The starting design is a 75-residue, largely helical minibinder set against a peptidylprolyl isomerase from Gammaproteobacteria. None of these binders has been made or tested, so every structure and binding effect is a prediction.

Target: MTEIINKNKCVEFTYSIFSEEQMIEEILQPIKYVHQNQNSKGLWPRLEQSLEGKKKGDSVSVVLEPENAFGTRNEELVFKERIEMVPKDYQTLGKFVELKDDKGQMKPFFVSKIDKKFIYLDGNHPLAGKKITFKIKILDVREATKEELEEKVVDLN

Starting design: MFSLFFFAGALYYAQMMGRMDDKSYERFKQRLFEEYKENGSPEMFEIFKSAEKSIKDPEAKKRFRAFVDLVEEYQ

Co-folded model of the target and the binder:
Amino acid sequence: MTEIINKNKCVEFTYSIFSEEQMIEEILQPIKYVHQNQNSKGLWPRLEQSLEGKKKGDSVSVVLEPENAFGTRNEELVFKERIEMVPKDYQTLGKFVELKDDKGQMKPFFVSKIDKKFIYLDGNHPLAGKKITFKIKILDVREATKEELEEKVVDLN
Amino acid sequence: MFSLFFFAGALYYAQMMGRMDDKSYERFKQRLFEEYKENGSPEMFEIFKSAEKSIKDPEAKKRFRAFVDLVEEYQ
């Protein structure tokens, strides 16, 4: 009898994530969670929803809009500076640099773009504003043990 | 944005770490560790260990490993 994913099933799976069709991360070591268990953090809600009713051997592809993944972009964290006003060491695409924000505090910014006149600095998460595709392979589905159902009540000591 | 996959994209975190000066890295590492203490899980720790094995850039790998060690000691 093949178990399906529903409340309090222990699910073992692997995943990979993609943005703009490019693989961002691949996790080949299986991980576990307890589905819809109020005592555990589980997966992102939309991911758990997509696994409902699936079974061992299924592959699931889930496209998440930014608000259901790493969030939308905050344009107040994006700055454009004249290139001559920024030290040459900071003029390297793809580096994080510390600069003072509007309040004089040193904060890390990602150098996201450089053109002839400007350097673009971005304080957002690298994946903010991006659709994320999760590709999940379900390796096992079983009833959670009594201990697994209660595990999240105990703090992460 | 808080559950098991809050730290999904662990390889991006490692790439960020490898592209920081020392002070920025130490603050970022500590912020990630505080968020792990508040919102992390043993499953996330397994993800970090798996991702660390995939890192090719030596500086990123060294720096991410230091974060993994903090989490391991906390467990």

The binder's opening loop places Phe5 in a hydrophobic pocket lined by the target's Phe13, Tyr15, Leu43, Trp44, Leu47 and Phe134. Further along, binder Tyr12 meets target Pro126, while binder Met16, Arg19 and Met20 gather around target Phe96. On helix 3, binder Ile47 rests against target Ile31. This design is the first baseline, and each variant is compared with the best so far.

What is the predicted effect of F6G/E38Q/E46A on binding?

The binder's loop residue Phe6 and helix 2 residue Glu38 have no steady contacts, and Glu46 on helix 3 grazes target Gln29. The predicted effect is negative. The variant has no reliable placement, and no single edit can be blamed.

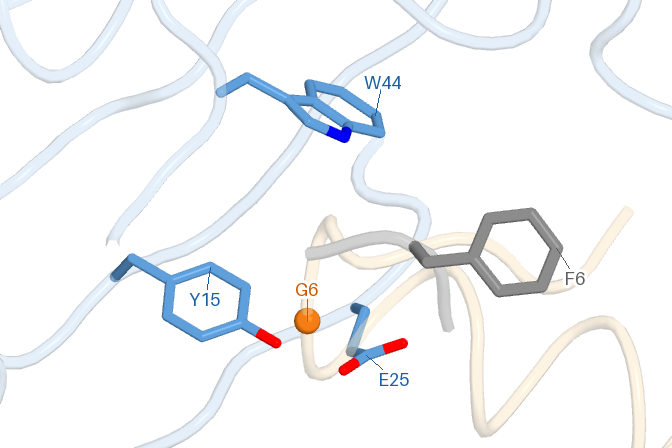
F6G laid onto the earlier pose near target Tyr15, Glu25 and Trp44, with the old side chain gray, the new orange and target residues blue. Here and below, any dashes link polar atoms that lie close in one sampled model; only those that persist from model to model count as bonds in the text.

What would you expect from P42N?

Binder Pro42, on helix 3, only brushes target Lys152. Expect roughly unchanged binding, so the baseline stays. Asparagine finds no steady partner, and there was probably little to lose.

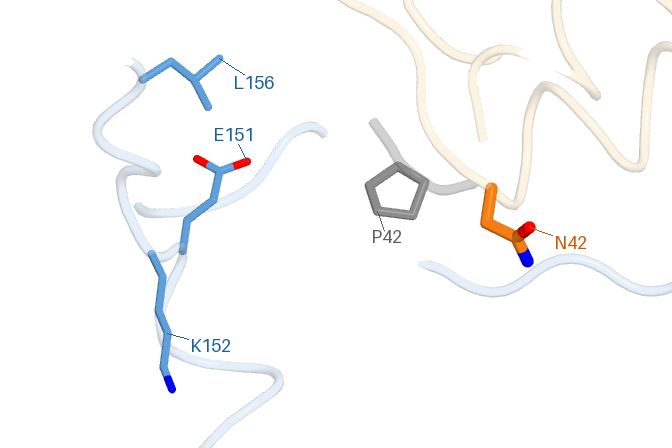
P42N beside target Glu151, Lys152 and Leu156.

What's the call on Y12F: keep, cut or indifferent?

Binder Tyr12, on helix 1, lies against target Pro126. Indifferent: predicted binding is flat, and the baseline stays. The variant's pose is uncertain, however, so this is weak evidence that the hydroxyl is dispensable.

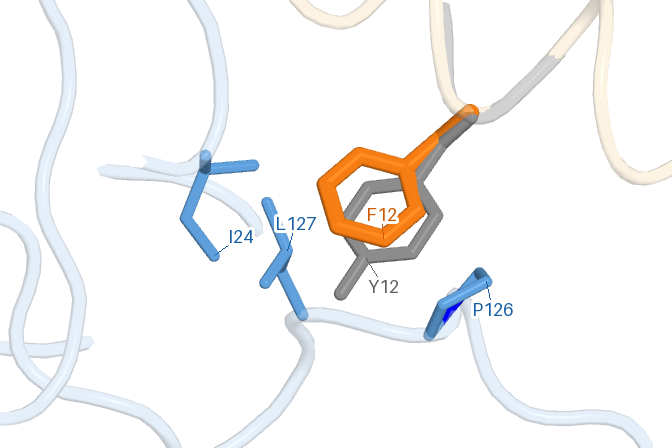
Y12F beside target Ile24, Pro126 and Leu127.

How does predicted affinity respond to S3Y?

The binder's loop residue Ser3 touches target Leu43 and hydrogen-bonds to the Trp44 backbone. Predicted affinity holds steady, and the edit is not kept. Tyrosine merely skims target Lys41, but binder Phe7 gains a backbone hydrogen bond to target Tyr15, perhaps offsetting the loss.

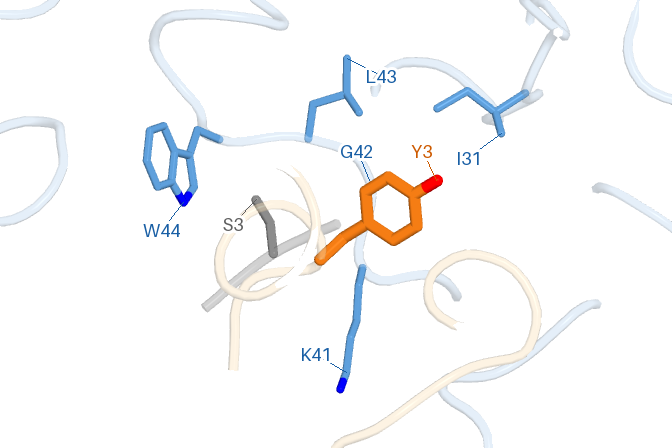
S3Y beside target Lys41, Gly42, Leu43 and Trp44.

What is the predicted effect of G9N/Y12M/S24K?

On binder helix 1, Gly9 has no steady partner and Tyr12 meets target Pro126, while Ser24 on helix 2 touches target Glu98. The computed effect is negative. No dependable pose emerges to show whether lysine pairs with Glu98, or which edit does the harm.

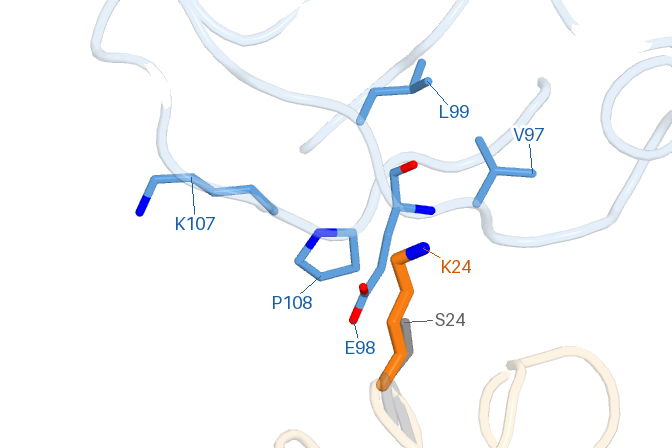
S24K laid onto the earlier pose near target Glu98, Lys107 and Pro108.

What should you expect from F6L/A10E/P42K?

Binder Phe6 and helix 1 residue Ala10 lack steady contacts, and Pro42 brushes target Lys152. Expect about the same binding, leaving the baseline in place. The pose shifts, with Leu6 lightly touching target Tyr15 and Gly42 and Lys42 finding no partner. Binder Glu10 meets target Glu25, where like charges may cancel the benefit of contact.

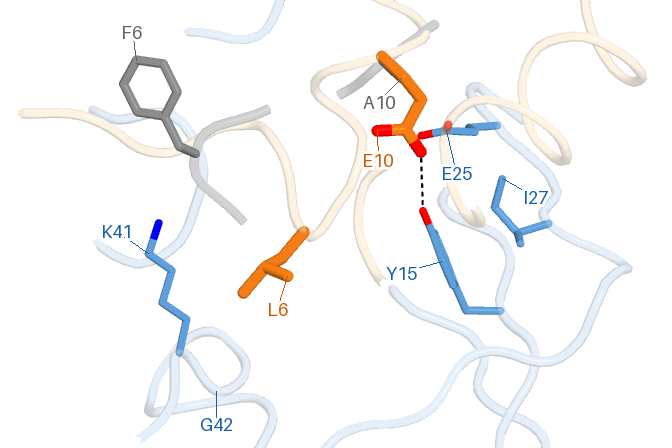
F6L/A10E near target Tyr15, Glu25 and Gly42, with the old binder laid onto the new pose.

Is M20L one to keep, cut or shrug at?

Binder Met20, in the loop after helix 1, leans on target Phe96. Cut it, since predicted binding worsens. The pose becomes uncertain, possibly because branched leucine fits the ring less readily than flexible methionine.

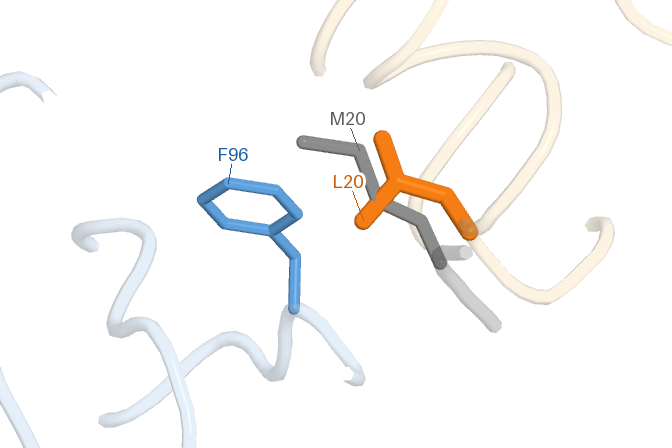
M20L beside target Phe96.

What happens to predicted affinity with K53G?

Binder Lys53, on helix 3, makes glancing contact with target Gln29. Predicted affinity falls, and the variant has no trustworthy placement. So faint a contact hardly explains this, though glycine may loosen the helix.

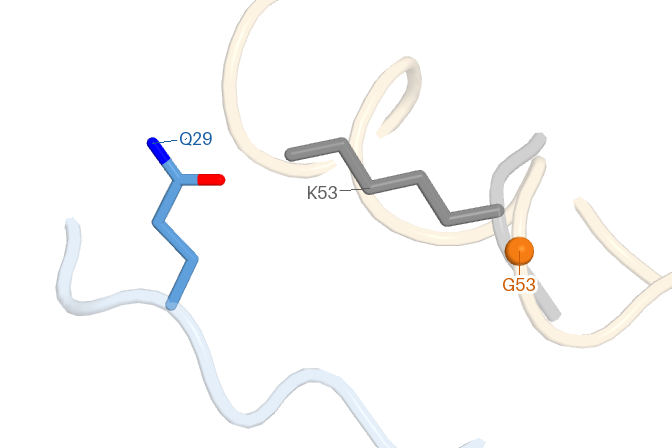
K53G laid onto the earlier pose near target Gln29.

What is the prediction for E46Q?

Binder Glu46, on helix 3, only grazes target Gln29. The predicted effect is positive, and this becomes the baseline. Gln46 lies against target Ile31 and hydrogen-bonds to the Lys32 backbone, probably because its amide can donate a hydrogen bond where a carboxylate cannot. The pose shifts too, bringing binder Arg27 to target Met106, and binder Gly40 and Ser41 to target Lys41.

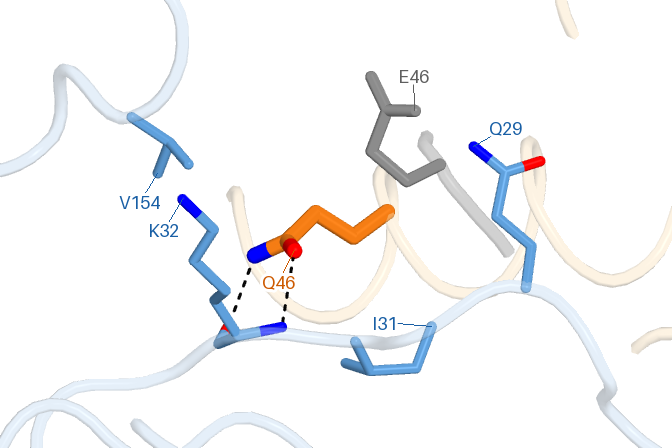
E46Q beside target Gln29, Ile31 and Lys32.

What would you expect of I47R?

Binder Ile47, next along helix 3, rests against target Ile31. Expect much weaker binding, so isoleucine stays. No reliable pose remains, and a long, charged side chain probably suits this hydrophobic contact poorly.

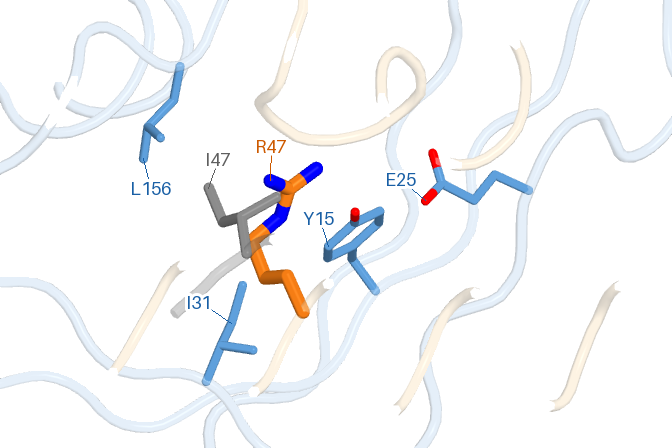
I47R beside target Tyr15, Glu25 and Ile31.

Keep, cut or indifferent on F2S/F5Y/D21M?

All three lie in binder loops: Phe2 has no steady partner, Phe5 now sits against target Phe70, and Asp21 skims target Tyr90. Cut, because predicted binding worsens. The placement is uncertain, and the edits' effects cannot be separated.

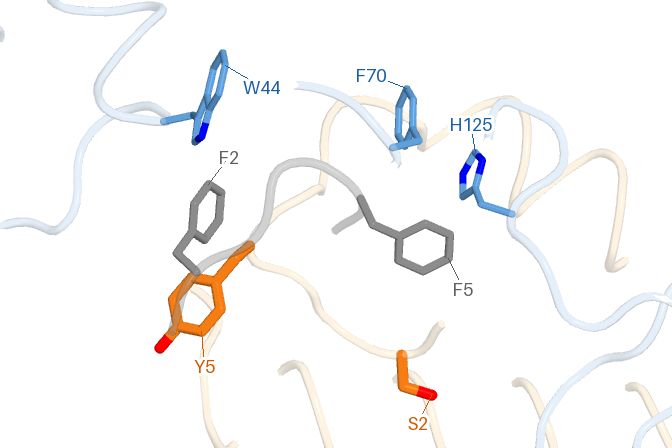
F5Y and F2S laid onto the earlier pose near target Trp44, Phe70 and His125.

Which way does predicted affinity go with F7G?

Binder Phe7, at the start of helix 1, contacts target Leu43. Predicted affinity rises, giving a new baseline. Gly7 lightly touches target Tyr15 and Glu25, and binder Ile47 gains contact with Tyr15, though binder Arg27 leaves target Met106. Removing the ring plausibly lets the binder settle closer.

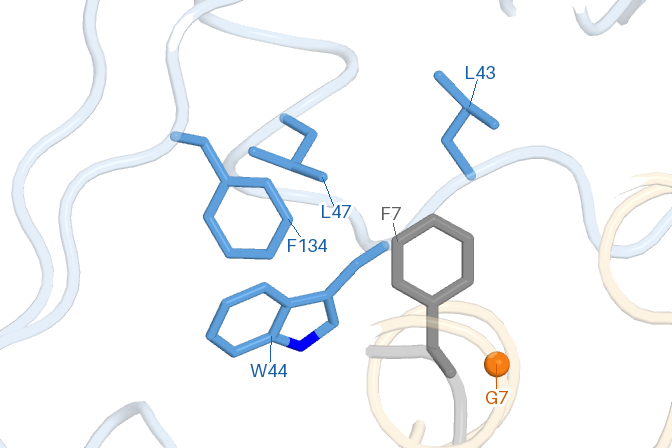
F7G beside target Leu43, Trp44, Leu47 and Phe134.

What is the computed effect of E43V?

Binder Glu43, on helix 3, touches target Tyr33, Gly42 and Leu43. The computed effect is positive, and the edit joins the baseline. Valine retains the Tyr33 contact, and binder Phe6 reaches target Phe134. A compact nonpolar group likely suits this largely hydrophobic spot better than a charge.

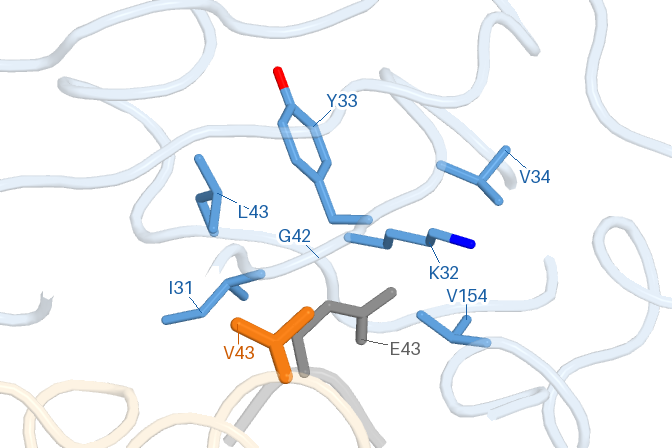
E43V beside target Tyr33, Gly42 and Leu43.

What would you expect if G7A were applied?

Binder Gly7 just brushes target Tyr15. Expect weaker binding, so glycine stays. Alanine grazes target Tyr15 and Glu25, but binder Phe6 loses target Leu43, Trp44 and Leu47. With both phenylalanine and alanine trailing glycine, even a methyl here may hinder the neighboring ring from seating.

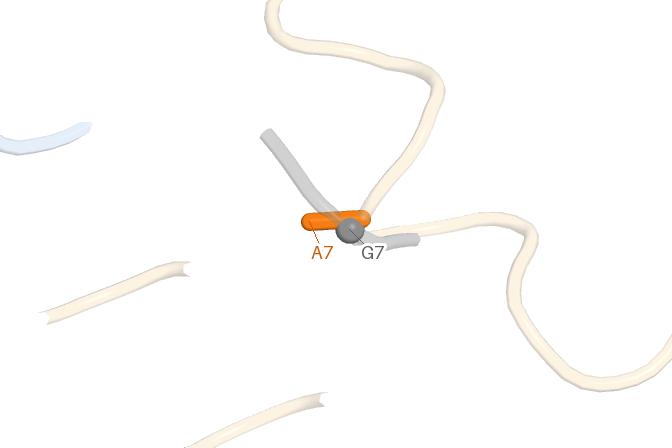
G7A, with no target residue close enough to be drawn.

What's your call on F5Y/G9D/S50A?

Binder Phe5 contacts target Trp44, Ala69 and Phe70, and Gly9 makes a backbone hydrogen bond to target Glu25. Ser50, on binder helix 3, touches target Ile27 and Gln29 and bonds to the latter's backbone. Keep: predicted binding improves, and this is the new baseline.

In a shifted pose, Tyr5 retains Trp44, Asp9 hydrogen-bonds to target His125, and Ala50 keeps both neighbors without the bond. Binder Phe6 gains target Tyr15, and Gly7's backbone bonds to Tyr15 and Glu25. Binder Ala8 leaves target Phe134, while binder Ala10 and Leu11 lose backbone bonds to Glu25. The new polar contacts may help, but no edit earns the credit alone, and F5Y also appeared in a weaker variant.

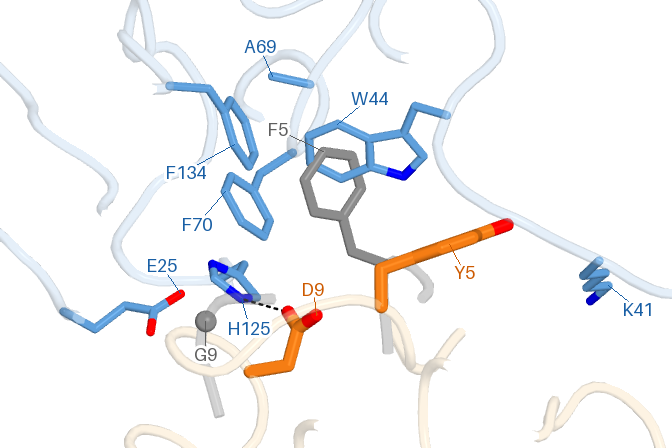
F5Y and G9D near target Glu25, Trp44, Phe70 and His125.

How does predicted affinity change with Q46E?

Binder Gln46 lies against target Ile31 and bonds to the Lys32 backbone. Predicted affinity falls sharply, so glutamine stays. Glutamate keeps the Ile31 contact but loses the bond, and a new contact between binder Asp9 and target Phe70 does not compensate. The two side chains are similar in shape, which points to the missing donor or the added charge.

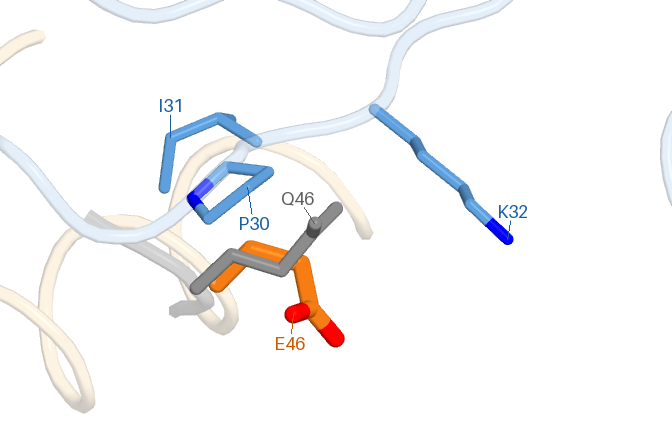
Q46E beside target Pro30, Ile31 and Lys32.

What is predicted for Q46G?

Binder Gln46 again starts with its Ile31 contact and Lys32 bond on the target. The prediction is negative, strongly so, and the baseline stands. Glycine loses the bond and scarcely reaches Ile31, while binder Phe6 leaves target Leu43. Binder Asp9, Leu11 and Arg19 gain contacts with target Phe70, Glu25 and Phe96, respectively, but these apparently cannot replace the amide.

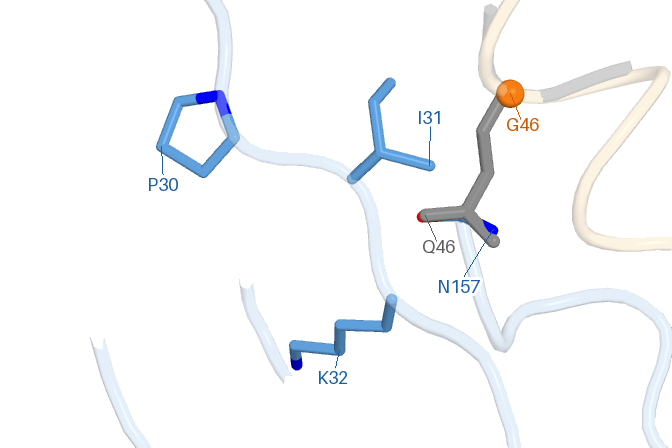
Q46G beside target Pro30, Ile31 and Lys32.

The best design overall carries F5Y/F7G/G9D/E43V/Q46 in place of Glu46/S50A. It is predicted to bind far better than the start, with a confidently modelled interface.

Final design: MFSLYFGADALYYAQMMGRMDDKSYERFKQRLFEEYKENGSPVMFQIFKAAEKSIKDPEAKKRFRAFVDLVEEYQ

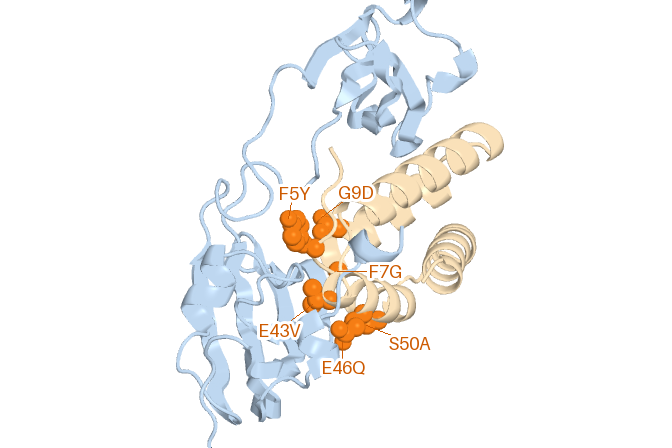
The final complex, with the target pale blue, the binder pale orange and side chains that differ from the start as orange spheres.

The predictions favor an aromatic ring in the target's pocket of Tyr15, Ile17, Leu43, Trp44, Leu47 and Phe134, now supplied by binder Phe6. Beside it they favor glycine at binder position 7, whose backbone bonds to target Tyr15 and Glu25. Binder Tyr5 against target Trp44 and Asp9 bonded to target His125 fit this arrangement, though neither is assessed alone.

On binder helix 3, they favor a small nonpolar residue at 43 against target Tyr33, glutamine at 46 for the target's Lys32 backbone, and a hydrophobic residue at 47 against target Tyr15 and Ile31. Around target Phe96, the model places binder Tyr12, Met16 and Met20, while binder Arg27 and Arg31 form salt bridges with target Glu98. The choices to avoid on the binder, by these predictions, are alanine or phenylalanine at 7, leucine at 20, glutamate at 43 or 46, arginine at 47, and glycine at 46 or 53.